Target, an HTH gntR-type domain-containing protein from Dactylosporangium siamense: MSLHIYLAGMVDPDGPIPVYVQIADIIQQRIEAGELQPNRPIPSELALQQEFGVARGTARRAVELLRDRGLVFTVPQRGTFVVDGPPRHQ

Starting antibody Fv, numbered sequentially along each chain: VH: QVQLQESGPGLVKPSQTLSLSCTVSGGSIITSGRQWSWIRQYPGKGLEWIGYITYDGYTRYNPSLKSRITISQHTSENQFSLKLNSVTVADTAVYYCARAELGSYGTSYFDIWGQGTMVTVSS VL: QSVLTQPPSASGSPGQSVTISCTGTSSDVGRINSVSWYQHHPGKAPKLIISEVSKRPSGVPDRFSGSKSGNTASLTVSGLQAEDEAEYYCSSTTRYQDTVFGGGTKLTVL

Backbone model:
Amino acid sequence: MSLHIYLAGMVDPDGPIPVYVQIADIIQQRIEAGELQPNRPIPSELALQQEFGVARGTARRAVELLRDRGLVFTVPQRGTFVVDGPPRHQ
Amino acid sequence: QVQLQESGPGLVKPSQTLSLSCTVSGGSIITSGRQWSWIRQYPGKGLEWIGYITYDGYTRYNPSLKSRITISQHTSENQFSLKLNSVTVADTAVYYCARAELGSYGTSYFDIWGQGTMVTVSS
Amino acid sequence: QSVLTQPPSASGSPGQSVTISCTGTSSDVGRINSVSWYQHHPGKAPKLIISEVSKRPSGVPDRFSGSKSGNTASLTVSGLQAEDEAEYYCSSTTRYQDTVFGGGTKLTVL
Repeated sequence: MSLHIYLAGMVDPDGPIPVYVQIADIIQQRIEAGELQPNRPIPSELALQQEFGVARGTARRAVELLRDRGLVFTVPQRGTFVVDGPPRHQ
Repeated sequence: QVQLQESGPGLVKPSQTLSLSCTVSGGSIITSGRQWSWIRQYPGKGLEWIGYITYDGYTRYNPSLKSRITISQHTSENQFSLKLNSVTVADTAVYYCARAELGSYGTSYFDIWGQGTMVTVSS
Repeated sequence: QSVLTQPPSASGSPGQSVTISCTGTSSDVGRINSVSWYQHHPGKAPKLIISEVSKRPSGVPDRFSGSKSGNTASLTVSGLQAEDEAEYYCSSTTRYQDTVFGGGTKLTVL
């Protein structure tokens, strides 16, 4: 069973899906909705920690997953940004 | 040392589904920072990116093939697979699996490739 | 047709230098660090020679180098050796995170 729908901006630490995956899915939804625009930053790891009440490693892992999915890219010493084209969705 | 090896039938009839597997050895398919990819080479040297799967099951497909592609992971076998539906002679190619490494600035590059497997679509 | 344009062939004598071009657009080759190069000997797996325009993986001889100006990337092979005879492909990650390839260049060592 796959839980594709999350409460708006909230994580479920007791559910079967790892929290860092839930965070990545939430950020992906914000990208797809246009709330996070191409070539604009996503929240920093620190900001994600604060928003979701998670450890640094959890926030970092969520950002790594977003990069793996090809949704964001990291500019050294500048931050992490939404890729410059719209996400492809079917 | 990580190695990739393609396997599957070398001959497929038109309108059928092409199915290939890539076995990964010397490393784990559930590794972050990797995009487990399929690429094909047409007769006459054209290369075409097909798509990839990440360790968490997220897929991205070439838009020109998207409606016909399924890439899946099989973590217990340390494999990932390609299915291409409704094939025609135009799908005749050497099919490669490859591991993509992620660079900065939203780039990727294929640091490890399989040897390739020839697939012919013919009656 | 390949998305990126490469010459179909190139040649040089042992010890000389050859440069292979790869031309795209601002949405692919023109993007920062977006170009990689692959060497392919028939019957073997393709091998990464250059990543991120100019980075050489461990084990690749320093006679292979990469550069870019605008929307054209270049692979230079200096001190040509017989084993450099192969097909060479450029590749780029587009702004849409698709991968596109050049048509390949058959390098002959005379």

The site ran from a helix bearing target L65, R67, D68 and R69, through a strand at F73 to V75, to a loop at V83 to P87. The heavy chain covered the helix and strand, while the light chain met the loop. All structures and binding outcomes here were computed rather than measured. Each candidate was built from, and compared with, the best design so far, called the reference.

## Candidate 1

Heavy-chain T54I with light-chain Q97M was predicted to improve binding. In CDR-H2, isoleucine extended threonine's packing on target D68 to R69. In CDR-L3, methionine added target G70 and F73 to glutamine's contact with V83. Greater nonpolar coverage may have helped, although nearby hydrogen bonds also shifted and neither substitution was tested alone. Both entered the reference.

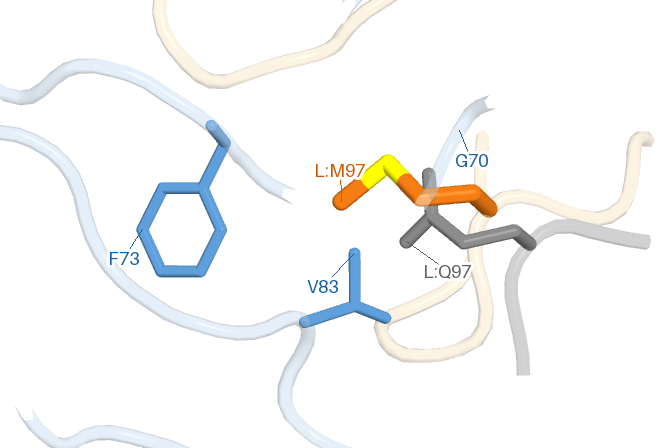
Light-chain Q97M beside target G70, F73 and V83, with the old side chain gray, the new one orange and target residues blue. In every panel, a dashed line is a polar contact in that particular model; a bond that most other predictions lack is treated as absent in the text.

## Candidate 2

Predicted affinity fell sharply with heavy-chain D56M and Y105H. Aspartate had packed against target L65 and formed a salt bridge with R69, which neutral methionine could not replace. The antibody adopted a different pose, with methionine near target Y6, Q22, D25 and I26. Position 105 left target V75 and P76 for R69 and G70.

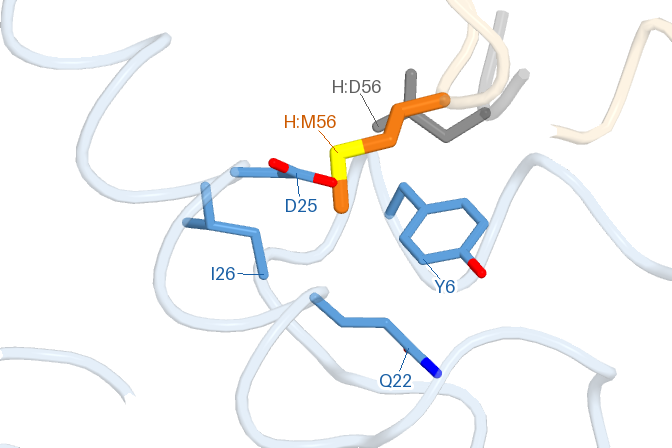
Heavy-chain D56M with target Y6, Q22, D25 and I26, the reference binder superimposed.

## Candidate 3

Heavy-chain Q35L and Y55I were strongly disfavored by the calculation, and no reliable pose emerged. Glutamine had hydrogen-bonded to the target D68 backbone, while tyrosine had bonded to Y20 and rested against L65. Neither aliphatic replacement could supply such hydrogen bonds.

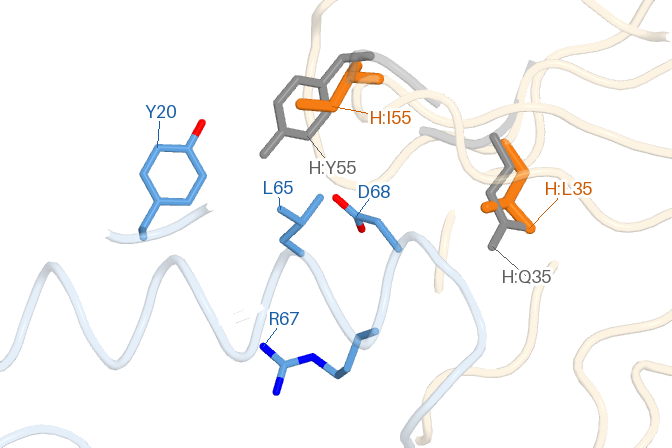
Heavy-chain Q35L and Y55I overlaid on the reference pose, near target Y20, L65, R67 and D68.

## Candidate 4

The CDR-H3 pair, heavy-chain L102R and Y105F, underperformed in silico. Arginine kept leucine's contact with target D68 and added R67. Phenylalanine still lay against target V75 and P76, with a backbone hydrogen bond to T74. Positive charge beside R67 or the missing hydroxyl may have been costly, but the contacts did not settle it.

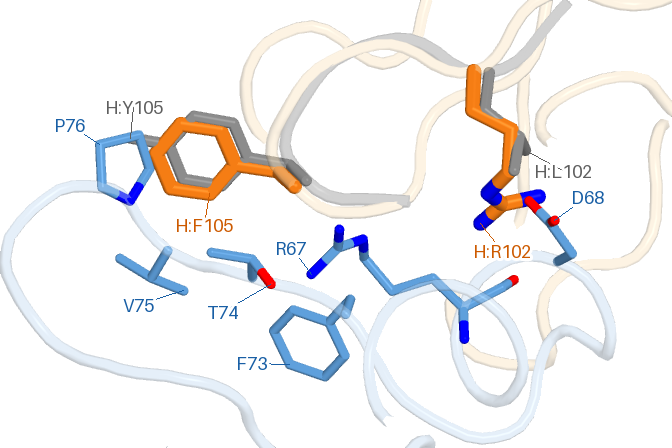
Heavy-chain L102R and Y105F with target R67, D68 and F73 to P76.

## Candidate 5

Heavy-chain Y52N left predicted affinity about the same. Tyrosine had hydrogen-bonded to the backbone of target D68 and R69, whereas the shorter asparagine made no lasting contact. Those bonds apparently contributed little overall, but with no gain, tyrosine stayed.

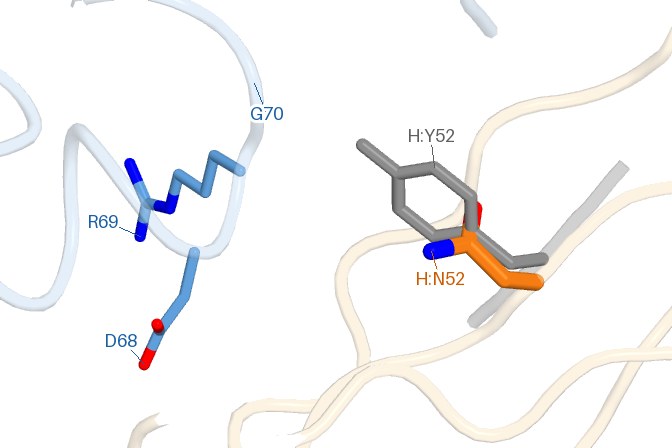
Heavy-chain Y52N near target D68, R69 and G70.

## Candidate 6

Heavy-chain D56E was predicted to weaken binding severely. The complex could no longer be modeled with confidence, even though glutamate preserved the charge that had paired with target R69. Aspartate's shorter reach may have been needed to form that bridge while fitting against L65.

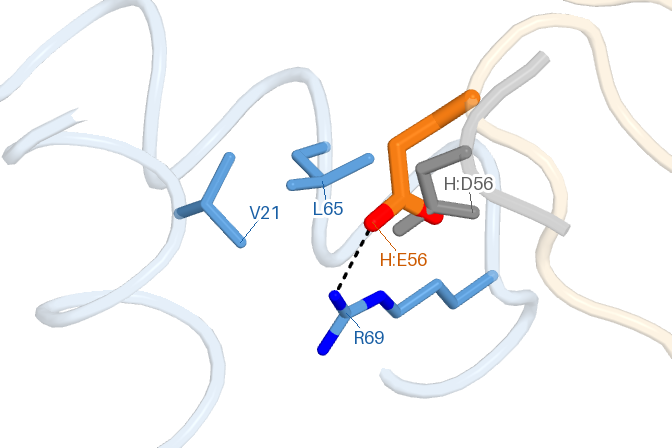
Heavy-chain D56E with target V21, L65 and R69.

## Candidate 7

Combining heavy-chain S32G and L102V greatly impaired predicted binding. Position 32, in CDR-H1, only grazed target D68 before and after. Leucine had packed on D68, but the smaller valine merely brushed R67. Lost packing was a plausible cause, though glycine could also have loosened its loop.

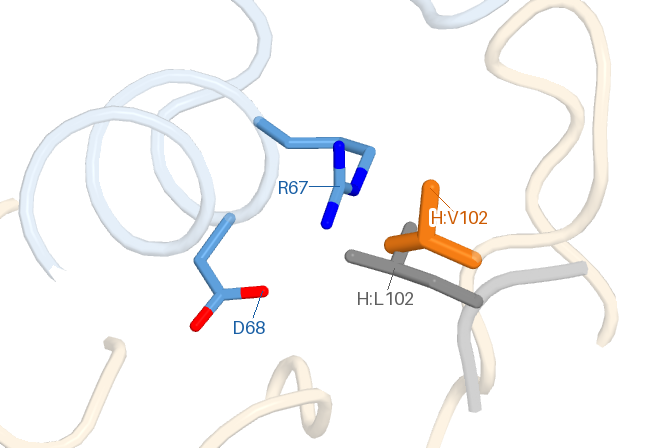
Heavy-chain L102V beside target R67 and D68.

## Candidate 8

With heavy-chain I54F and light-chain R95Y, the design fared far worse in silico and had no dependable pose. Isoleucine had fitted against target D68 and R69, where a ring may have been too bulky. Arginine had lain against the acidic target D84, whose charge tyrosine could not complement.

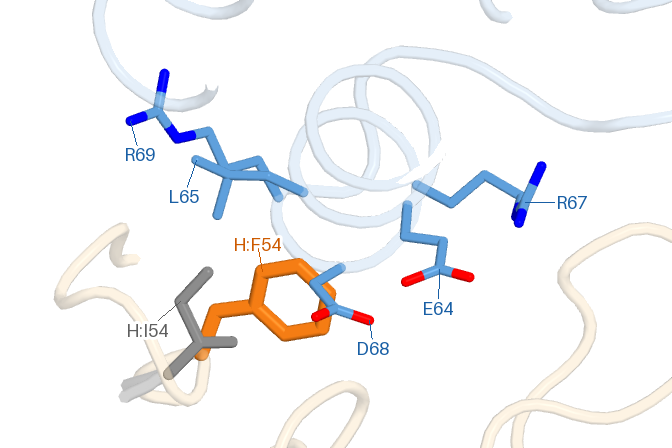
Heavy-chain I54F overlaid on the reference pose, near target E64, L65 and R67 to R69.

## Candidate 9

Predicted affinity rose with heavy-chain Q35R. Glutamine in CDR-H1 had hydrogen-bonded to the backbone of target D68, and arginine reached that of R67 as well. The end of a helix exposes carbonyl oxygens, which probably suited a long, positively charged donor. Elsewhere, heavy-chain R60 gained a bond to target G70, and heavy-chain Y52 lost its bond to D68. The substitution was carried forward.

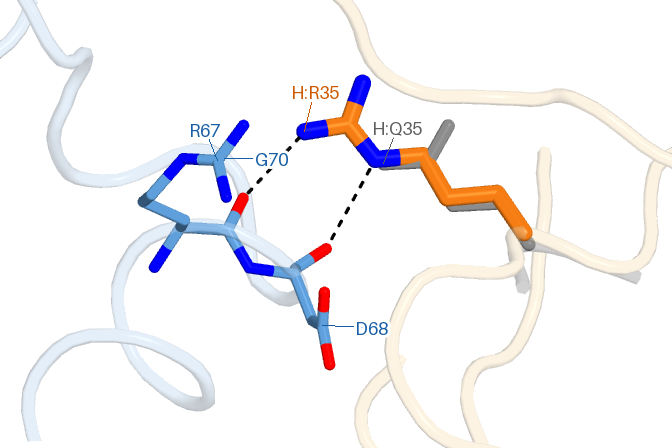
Heavy-chain Q35R with target R67, D68 and G70.

## Candidate 10

Heavy-chain S104D was favored by the calculation and joined the reference. Both serine and aspartate packed against target P76 from CDR-H3, so the contacts did not explain the gain. Negative charge may have suited this arginine-rich part of the target, although the aspartate formed no salt bridge with it.

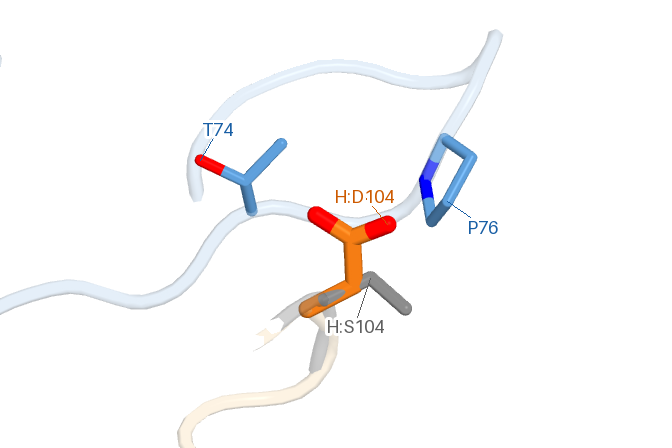
Heavy-chain S104D beside target T74 and P76.

## Candidate 11

The calculation strongly disfavored heavy-chain Y58I. Both residues touched target R69, but an aromatic face can support an arginine in a way that a branched chain cannot. Heavy-chain R60 also came close to the like-charged target R88, and light-chain R95 lost its packing on target D84, suggesting a wider disturbance.

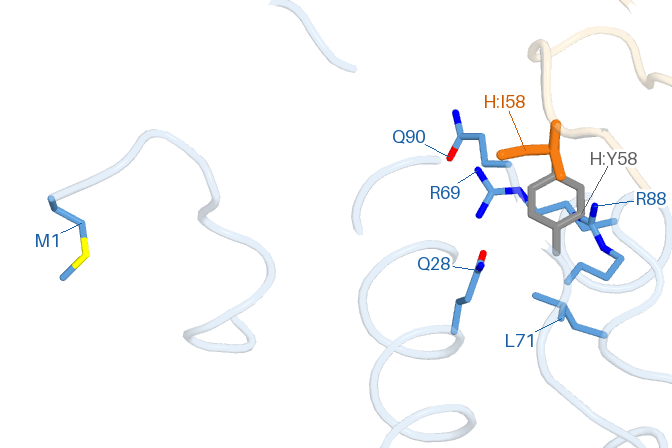
Heavy-chain Y58I with target residues including R69, L71 and R88.

## Candidate 12

Heavy-chain I54Y and G106Q were predicted to impair binding greatly, leaving the pose uncertain. As in candidate 8, a ring replaced the isoleucine that sat against target D68 and R69. Glutamine also added bulk where glycine had only skimmed target F73, so either could have caused crowding.

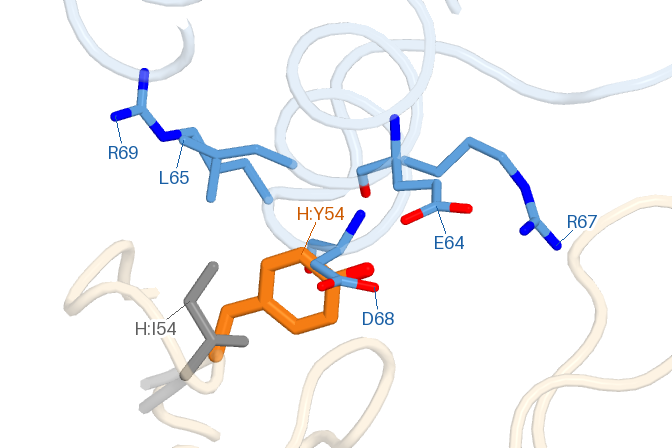
Heavy-chain I54Y overlaid on the reference pose, near target E64, L65 and R67 to R69.

## Candidate 13

Heavy-chain I54N alone caused a steep fall in predicted affinity. Isoleucine's packing on target D68 and R69 gave way to glancing contacts with them and L65. Despite its charged neighbors, this position seemed to want a nonpolar surface against their carbon atoms.

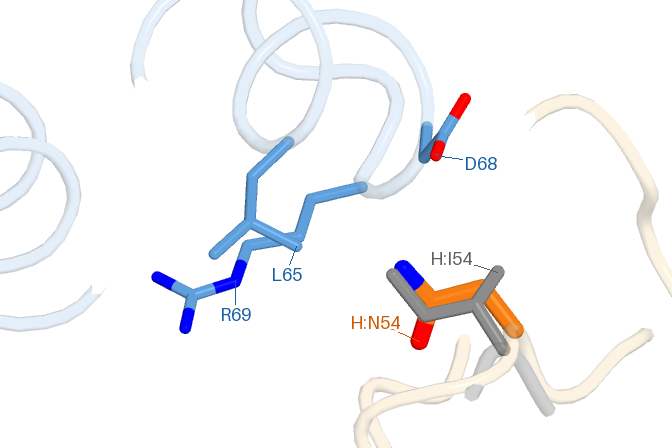
Heavy-chain I54N near target L65, D68 and R69.

## Candidate 14

Heavy-chain D104R was predicted to weaken binding. Aspartate had rested on target P76, while arginine found no consistent partner. The computed order of aspartate over both serine and arginine fitted a preference for negative charge, though size may also have mattered.

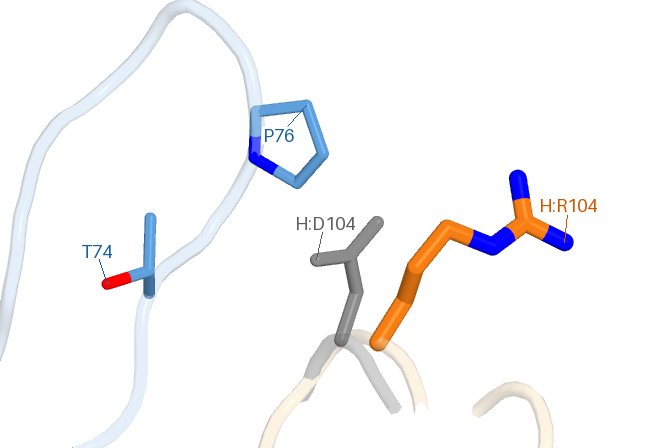
Heavy-chain D104R near target T74 and P76.

## Candidate 15

Heavy-chain R35A with Y105Q underperformed by a wide margin in silico, yielding no trustworthy pose. Alanine could not reproduce arginine's bonds to the backbone of target R67 and D68. Glutamine lacked the ring that had covered target V75 and P76 beside a backbone bond to T74. The two losses could not be separated.

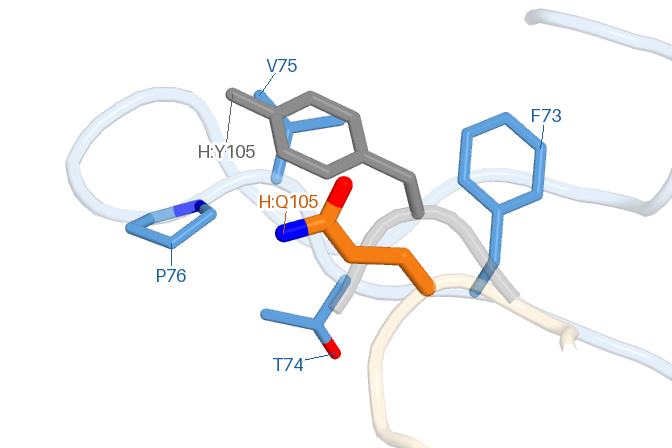
Heavy-chain Y105Q with target F73 to P76.

## Candidate 16

Predicted binding was essentially unchanged by heavy-chain S32N. Serine had brushed target D68, and asparagine touched E64 and D68 just as lightly, as expected at the rim of an interface. Serine was retained.

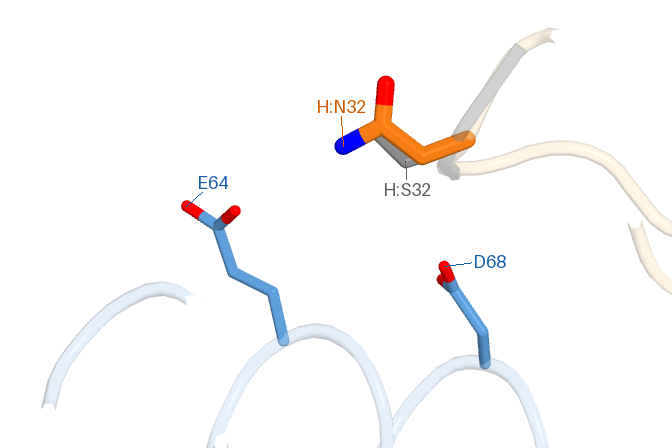
Heavy-chain S32N near target E64 and D68.

## Candidate 17

Heavy-chain Y52S and G106K lowered predicted affinity. Serine lost tyrosine's hydrogen bond to the target R69 backbone. Lysine turned glycine's faint contact with target F73 into packing and added a salt bridge to D84. Since Y52N had been tolerated, the loss of glycine's flexibility was a possible culprit, but neither substitution was isolated.

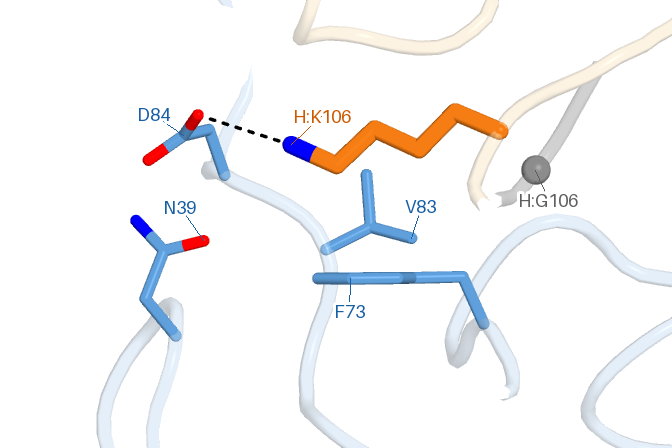
Heavy-chain G106K with target N39, F73, V83 and D84.

## The resulting design

The best design overall was candidate 10, carrying heavy-chain Q35R, T54I and S104D and light-chain Q97M. It far outperformed the starting antibody in silico, and its interface was modeled with confidence.

Final sequences: VH: QVQLQESGPGLVKPSQTLSLSCTVSGGSIITSGRRWSWIRQYPGKGLEWIGYIIYDGYTRYNPSLKSRITISQHTSENQFSLKLNSVTVADTAVYYCARAELGDYGTSYFDIWGQGTMVTVSS VL: QSVLTQPPSASGSPGQSVTISCTGTSSDVGRINSVSWYQHHPGKAPKLIISEVSKRPSGVPDRFSGSKSGNTASLTVSGLQAEDEAEYYCSSTTRYMDTVFGGGTKLTVL

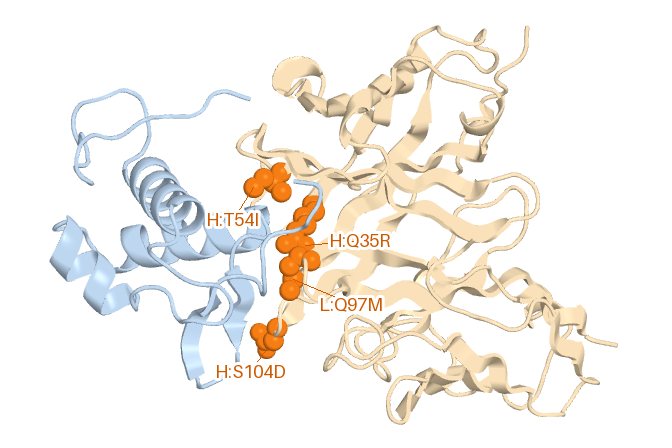
The final complex, with the target pale blue, the binder pale orange and side chains that differ from the start as orange spheres.

The predictions favored a close fit around the end of the target helix, R67 to R69. Single substitutions supported a long, positive hydrogen-bond donor at heavy-chain 35, nonpolar isoleucine at 54, short acidic aspartate at 56 and an aromatic ring at 58. Near target P76, they favored aspartate at heavy-chain 104. Heavy-chain 32 and 52 each tolerated asparagine.

Evidence from paired substitutions was less direct. It favored keeping heavy-chain Y55 against target Y20 and L65, heavy-chain L102 against D68, heavy-chain Y105 along the strand, and glycine at heavy-chain 106. On the target loop, it favored light-chain R95 at D84 and light-chain M97 at V83.

The calculations argued against glutamate at heavy-chain 56, isoleucine at 58, arginine at 104, and asparagine or, less certainly, a bulky ring at 54. Preserving a charge or adding a salt bridge was not enough to secure better predicted binding.